Scientist: The target is an ATPase from Pseudomonadota, possibly just one domain: MYWVIGAVAVVGVVAWLNGEEERACANYHASSHRLSTETRQRQQQIAERRANYAKNQDFYEHIELHHASHLTADALYKELDNHKKIVDIFRRKQQSFGQCIAELKKQRDTAKGSHKQAIREQLQQMREQFNEAKNYLVMLAEQKENQLTDIRQINQATREYKLYIRDHCGQKGRDWYERGVERTRLRSA

The starting design is a 65-residue minibinder: MSDGMREIVEDNKAVIKEGDIDFVRFYKNFMEKLYIQFEGDPENQEISARQIKIAEEALAKLEAQ

Computed backbone of the complex, before any changes:
């Protein structure tokens, strides 16, 4: 999925957007003029509408970023579950090869002549297959560690977006955050 | 066990009920993007499509006010 590839870029975009928000707010305050009371009230109302619009868009943008990172995490957990199934398959193959080796050793011990030599050749082939499964399981364990690292990184990004929404998106953000906390608490009870 | 689409749907349910027309428009657009991205994932595409329909119904009600 494309958003998995962009998880690190998403964190960088959020940091850049935070800087743009601060600059935009500062620019809003620079151009006030002394005007009649009625005109000043109108200009304040216009400035308030612009600030509220910007906060609403900031909230919506961070909701989208939060949801995108959350869905990326969901995809990574599904990949981890599939990886666990692959590991289980190779563990079962290794066990089956081990059982075949044990049985062939018993047959070798009672066999004679060319039959004994044929069993020796079968043992060698089976040991090679056992070792191939073993080596693949080592590789799969290394791949799992990379998957867990990616999951930790995207979960951290998801948490950072959630905290940004709580802290920088006004009452809508706080309310959204609190509903999420309450839902998680009830799910865990 | 993570269920990302189910959690997203629940996260936004209360905000849709509050009747914020701008949020409902945002949510519809977001679910339309997800529908496209879930090509090949019929379960999540169906969830996205259902949410688009819910948002359309909410918009129709809000715009009639």
């Amino acid at each position: 999925m494309y958003w998995v590839i962009g998880a690190v870029a998403v964190v960088g975009v959020v940091a850049w957007l935070n800087g743009e928000e601060e600059r935009a707010c500062a620019n809003y305050h620079a151009s006030s003029h002394r005007l009649s009371t009625e005109t000043r009230q109108r200009q304040q109302q216009i400035a308030e509408r612009r600030a509220n619009y910007a906060k609403n868009q900031d909230f919506y943008e961070h909701i989208e970023l939060h949801h995108a990172s959350h869905l990326t995490a969901d995809a990574l957990y599904k990949e981890l579950d599939n990886h666990k199934k692959i590991v289980d398959i190779f563990r079962r193959k290794q066990q089956s090869f081990g059982q075949c080796i044990a049985e062939l050793k018993k047959q070798r011990d009672t066999a004679k002549g060319s039959h004994k030599q044929a069993i020796r050749e079968q043992l060698q082939q089976m040991r090679e297959q056992f070792n191939e499964a073993k080596n693949y399981l080592v590789m799969l364990a290394e791949q799992k560690e990379n998957q867990l690292t990616d999951i930790r990184q995207i979960n951290q990004a998801t948490r950072e977006y959630k905290l940004y929404i709580r802290d920088h998106c006004g009452q809508k953000g706080r309310d959204w955050y609190e509903r999420g906390v309450e839902r998680t608490r009830l799910r865990s009870a | 066990m993570s269920d990302g689409m189910r959690e997203i749907v629940e996260d936004n349910k209360a905000v849709i009920k509050e009747g914020d027309i701008d949020f409902v428009r945002f949510y519809k657009n977001f679910m339309e993007k997800l529908y496209i991205q879930f090509e090949g994932d019929p379960e999540n595409q169906e969830i996205s499509a259902r949410q688009i329909k819910i948002a359309e119904e909410a918009l129709a009600k809000l715009e009639a006010q």

Where do they meet?

Colleague: On a helical surface of the target. The binder's first two helices cover target F59, Y60, I63, H67 and L71, while its polar groups reach target E64, H70, D74, K172, R179 and R183. All structures and outcomes here are computed predictions, with nothing measured experimentally.

Scientist: The first trial gives the binder D11G+F26W+N44L. What do those positions touch?

Colleague: D11 forms a salt bridge with target R183, F26 rests against target Y60, I63 and E64, and N44 grazes target K78. The modelled interface deteriorates sharply, leaving no reliable pose. Lost charge pairing or crowding by tryptophan could be responsible.

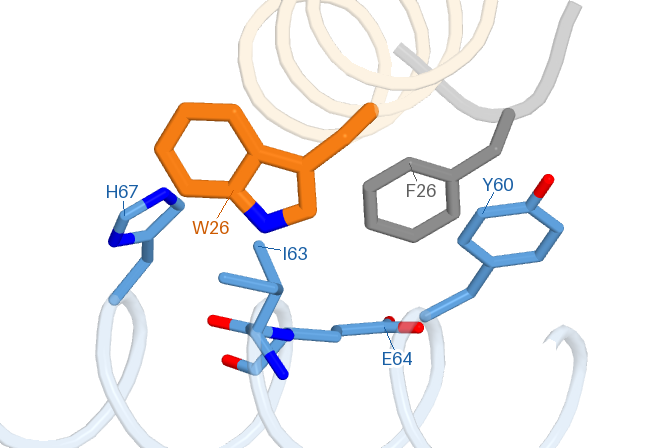
F26W is overlaid on the earlier pose, with the old side chain gray, the new one orange, and target Y60, I63, E64 and H67 blue. Only one of the repeated predictions is pictured each time, with dashes for its possible hydrogen bonds; the text counts only contacts that most of the models share.

Scientist: What about E7F alone?

Colleague: E7, in the first helix, hydrogen-bonds to target H70. There is a large deterioration, and the binder's placement becomes uncertain. Phenylalanine's side chain cannot make that bond, which may be why.

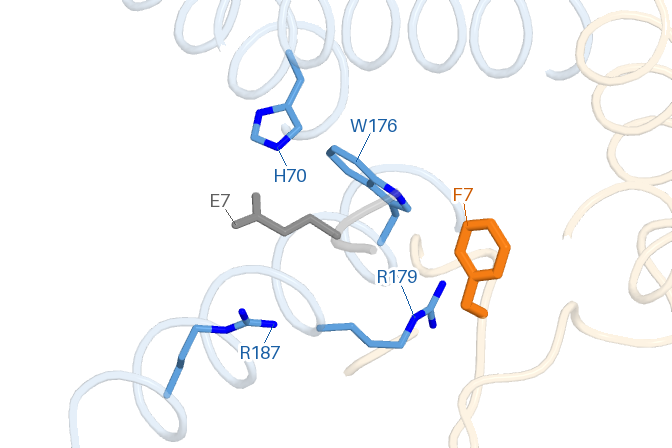
E7F is overlaid on the earlier pose near target H70, W176, R179 and R187.

Scientist: And S2G?

Colleague: S2, in the opening loop, hydrogen-bonds to target D74. The modelled interface improves, making this the best design so far. G2 bonds to D74 through its backbone, while binder D22 eases away from target Y60. Glycine's flexibility may help the backbone approach the carboxylate.

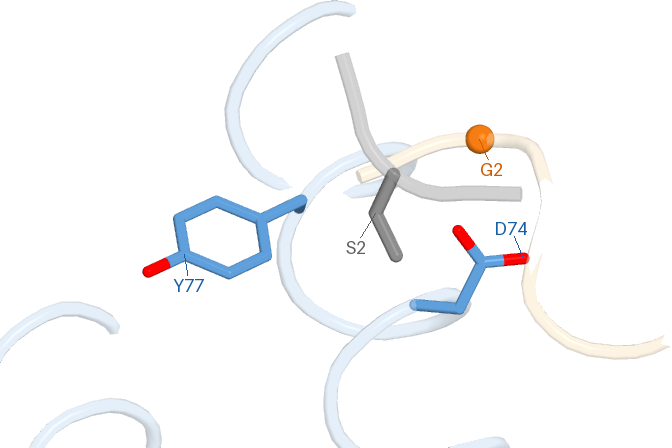
S2G is shown beside target D74 and Y77.

Scientist: With S2G carried forward, how does E7F fare?

Colleague: Here E7 both hydrogen-bonds to target H70 and lies against it. Again the modelled interface deteriorates severely, with no dependable pose. An aromatic ring seems a poor substitute for that polar pairing in either background.

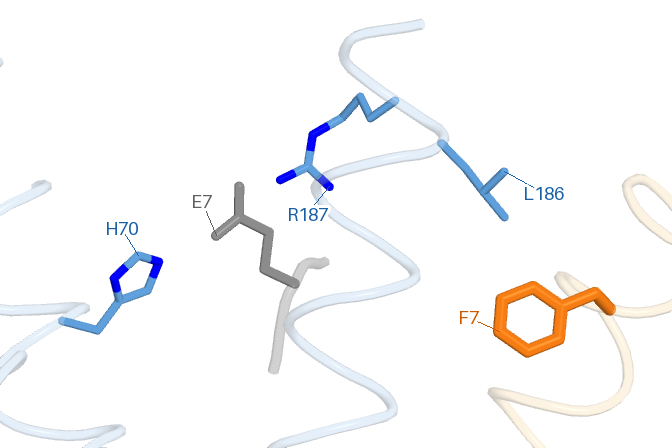
E7F is superimposed on the earlier pose beside target H70, L186 and R187.

Scientist: What happens with E7F+I8M+D22E?

Colleague: E7 pairs with target H70, I8 nestles against target H67 and L71, and D22 only brushes target Y60. The deterioration is large, and no clear arrangement emerges. E7F does that by itself, so this says little about its companions.

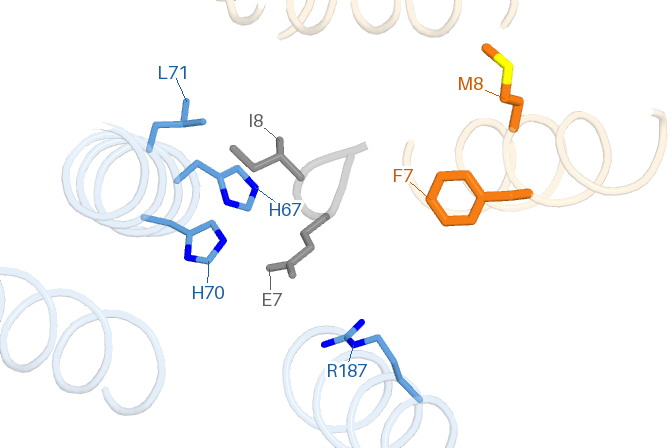
E7F and I8M are overlaid on the earlier pose near target H67, H70, L71 and R187.

Scientist: How about D3K+G4Q+A14W, all in the first helix?

Colleague: D3 lightly touches target D74, G4 skims target H70, L71 and D74, and A14 sits against target R179. The modelled interface deteriorates greatly, and the pose is unresolved. Larger side chains may not fit at positions 4 or 14, though neither replacement is isolated.

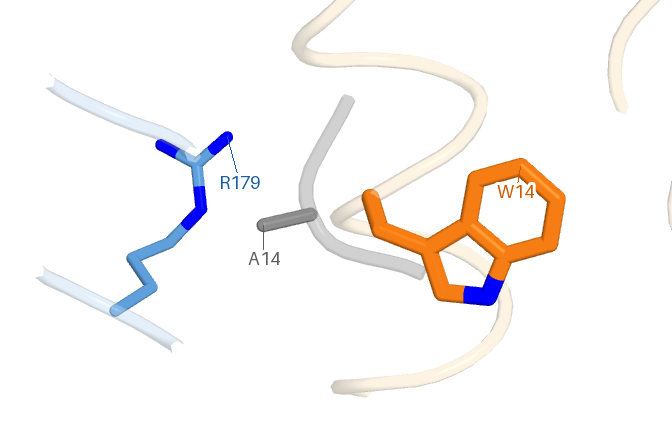
A14W is overlaid on the earlier pose beside target R179.

Scientist: And M1F+G2T+D20W?

Colleague: All lie in loops. M1 grazes target Y77, D74 and D81, G2's backbone bonds to D74, and D20 forms a salt bridge with target K172. A steep deterioration follows, without a trustworthy placement. Losing that bridge or glycine's flexibility could contribute.

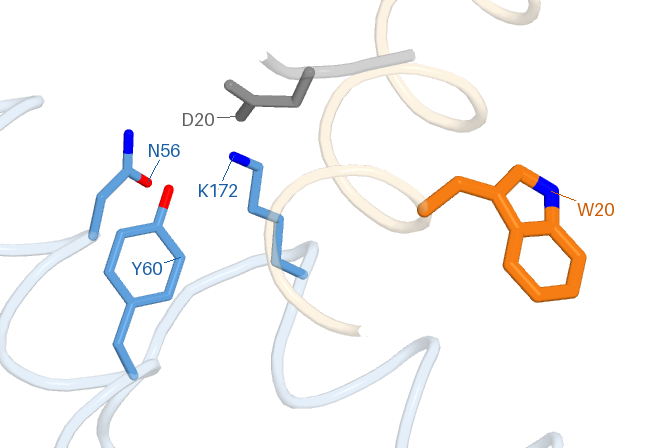
D20W is superimposed on the earlier pose near target N56, Y60 and K172.

Scientist: What does F23W do?

Colleague: F23, in the second helix, lies against target F59 and Y60, with a backbone hydrogen bond to Y60. The modelled interface deteriorates sharply, and the binder has no settled position. Tryptophan's double ring is probably too bulky or awkwardly shaped for this aromatic patch.

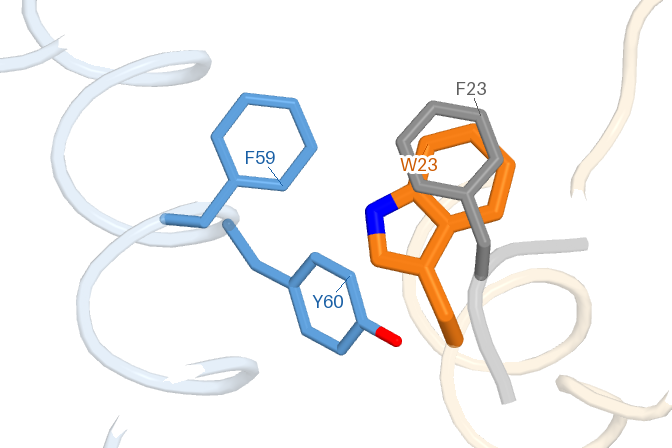
F23W is overlaid on the earlier pose against target F59 and Y60.

Scientist: And G2H?

Colleague: G2 offers its backbone to target D74. This replacement makes the modelled interface deteriorate. The binder shifts, and H2 leans on target Y77 instead. That ring contact apparently does not compensate for the lost backbone bond.

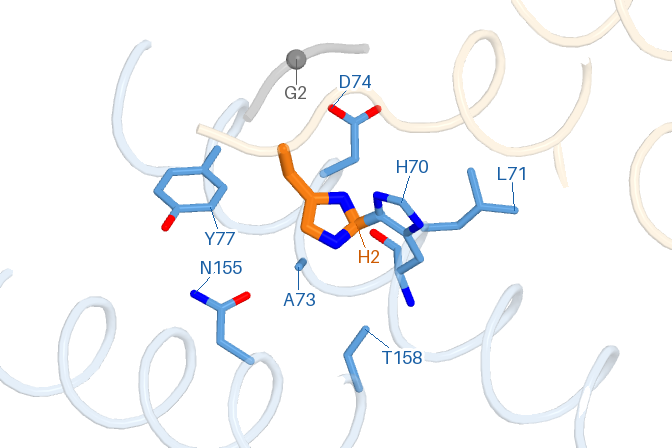
G2H is shown near target D74 and Y77, with the old binder laid onto the new pose.

Scientist: What comes of E7F+D11E+F23M?

Colleague: E7 bonds to target H70, D11 touches target W176 and pairs with R183, and F23 covers target F59 and Y60. The modelled interface deteriorates heavily, leaving the new contacts uncertain. E7F could explain this alone, so the other two cannot be judged.

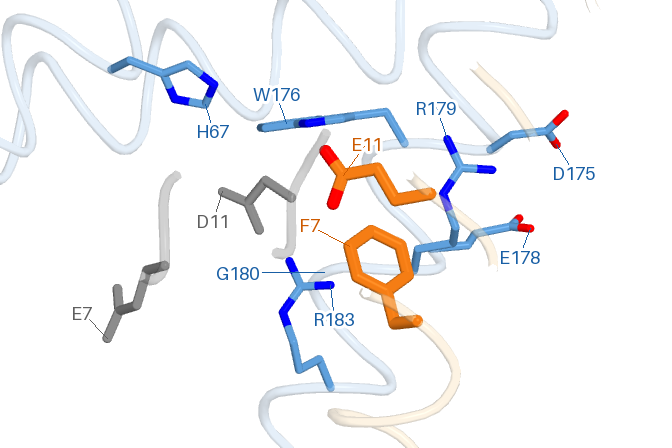
D11E and E7F are overlaid on the earlier pose near target H67, W176, R179 and R183.

Scientist: And E7M+E10Y+F30L?

Colleague: Besides E7's bond to target H70, E10 rests on target R183, and F30 on target E64 and H67. The deterioration is severe, with no reliable pose. Removing two acids near the target's arginines may be costly, as may losing the ring at position 30.

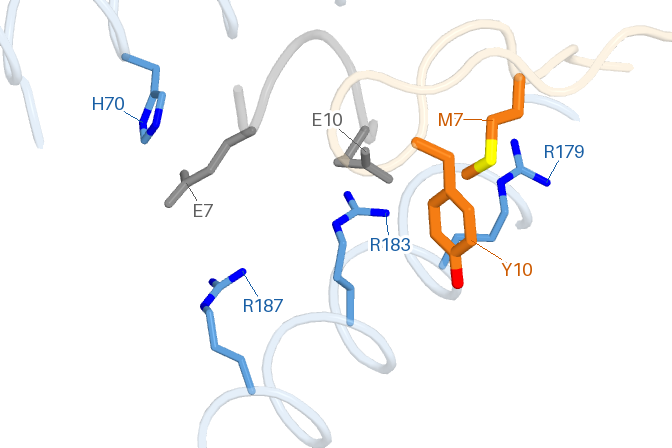
E7M and E10Y are superimposed on the earlier pose near target H70, R179, R183 and R187.

Scientist: How does F38H fare?

Colleague: F38, in the second helix, presses against target L71. The modelled interface deteriorates greatly, and the binder cannot be placed with confidence. Histidine is smaller and more polar, so it probably covers leucine's hydrophobic surface poorly.

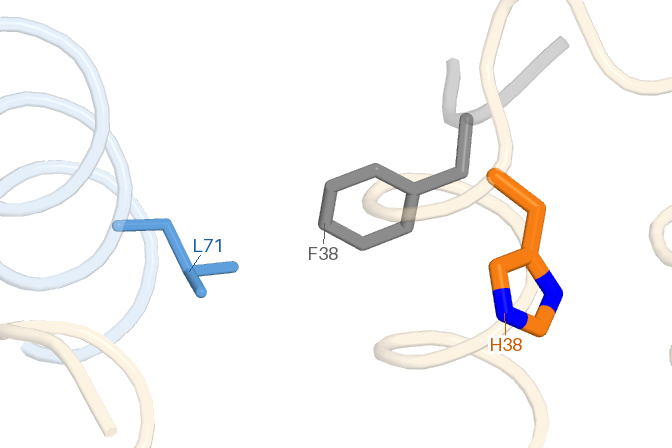
F38H is overlaid on the earlier pose beside target L71.

Scientist: What about M5I+D11E+N12L?

Colleague: M5 touches target L71, D11 meets target W176 and R183, and N12 hydrogen-bonds to target H67. A large deterioration leaves the pose undefined. Branching at position 5, a longer acid at 11 and lost polarity at 12 are all possible causes.

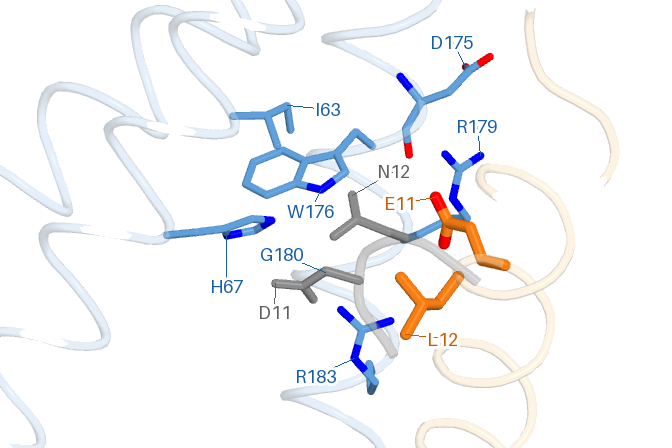
D11E and N12L are overlaid on the earlier pose near target H67, W176, R179 and R183.

Scientist: And D3E+F23M+F30Y?

Colleague: D3 brushes target D74, F23 covers target F59 and Y60, and F30 lies against target E64 and H67. The modelled interface improves greatly, and this becomes the best design so far. M23 and Y30 keep the same partners, though position 23 loses its backbone bond. The pose shifts: binder E3, G4 and M5 all make backbone hydrogen bonds to target D74, and binder D11 gains a salt bridge with target R179, while binder N12 loses its bond to target H67.

Flexible methionine might let the binder settle so that the exposed amides at the start of its first helix meet D74. However, no single replacement can take the credit.

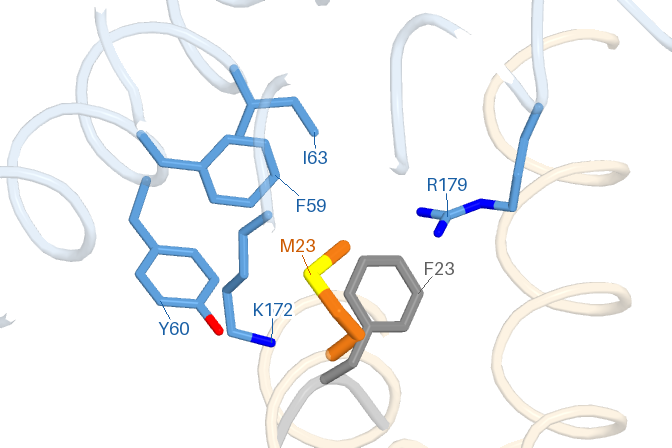
F23M is shown near target F59, Y60 and I63, with the old binder laid onto the new pose.

Scientist: With those carried forward, what does M5I+E7F+D11E do?

Colleague: M5 touches target L71 and bonds to D74, E7 pairs with target H70, and D11 bridges target R179 and R183. The modelled interface deteriorates sharply. The binder moves, and none of the new residues keeps a stable contact. Binder E3 and G4 lose target D74, and binder E10 leaves target R183. E7F is the likeliest cause, given its effect alone, but the others may contribute.

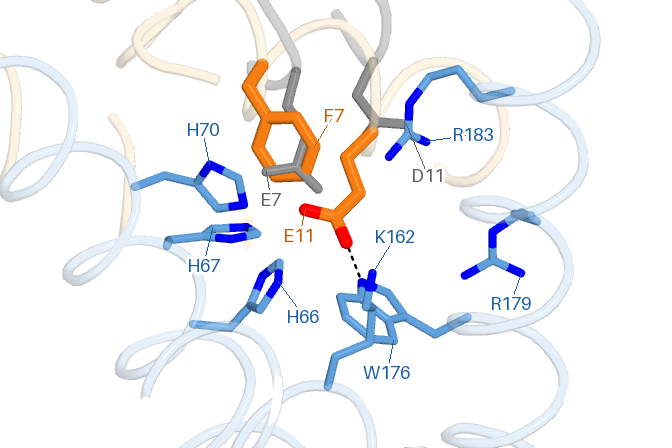
E7F and D11E are shown with target H67, H70, W176, R179 and R183.

Scientist: Which design is best overall?

Colleague: The one carrying S2G+D3E+F23M+F30Y, whose interface is confidently predicted and greatly improved over the start: MGEGMREIVEDNKAVIKEGDIDMVRFYKNYMEKLYIQFEGDPENQEISARQIKIAEEALAKLEAQ

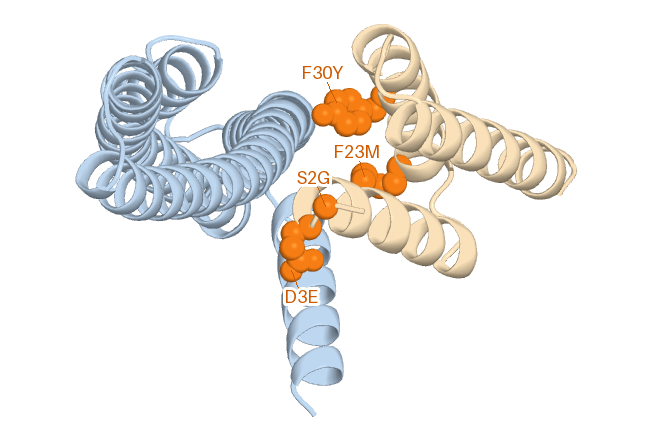
The whole final complex shows the target in pale blue and the binder in pale orange, with side chains that differ from the start as orange spheres.

Scientist: So what does this target want from a binder?

Colleague: The predictions favor backbone hydrogen bonds from binder positions 3 to 5 to target D74, preceded by glycine at position 2. They also favor acids facing the target's histidine and basic residues: binder E7 at H70, E10 at R183 and R187, D11 at R179 and R183, E18 at R179, and D20 at K172. Binder K33 pairs with target E64, and binder Y27 hydrogen-bonds to target H67.

For packing, they favor hydrophobic M5, I8, L34 and F38 around target L71, M23 and F26 over the target's Y60 patch, and aromatic Y30 against target E64 and H67. Many of these preferences rest on modelled contacts rather than isolated replacements. The clearest things to avoid in the binder are phenylalanine at 7, tryptophan at 23, histidine at 38 and, less severely, histidine at 2.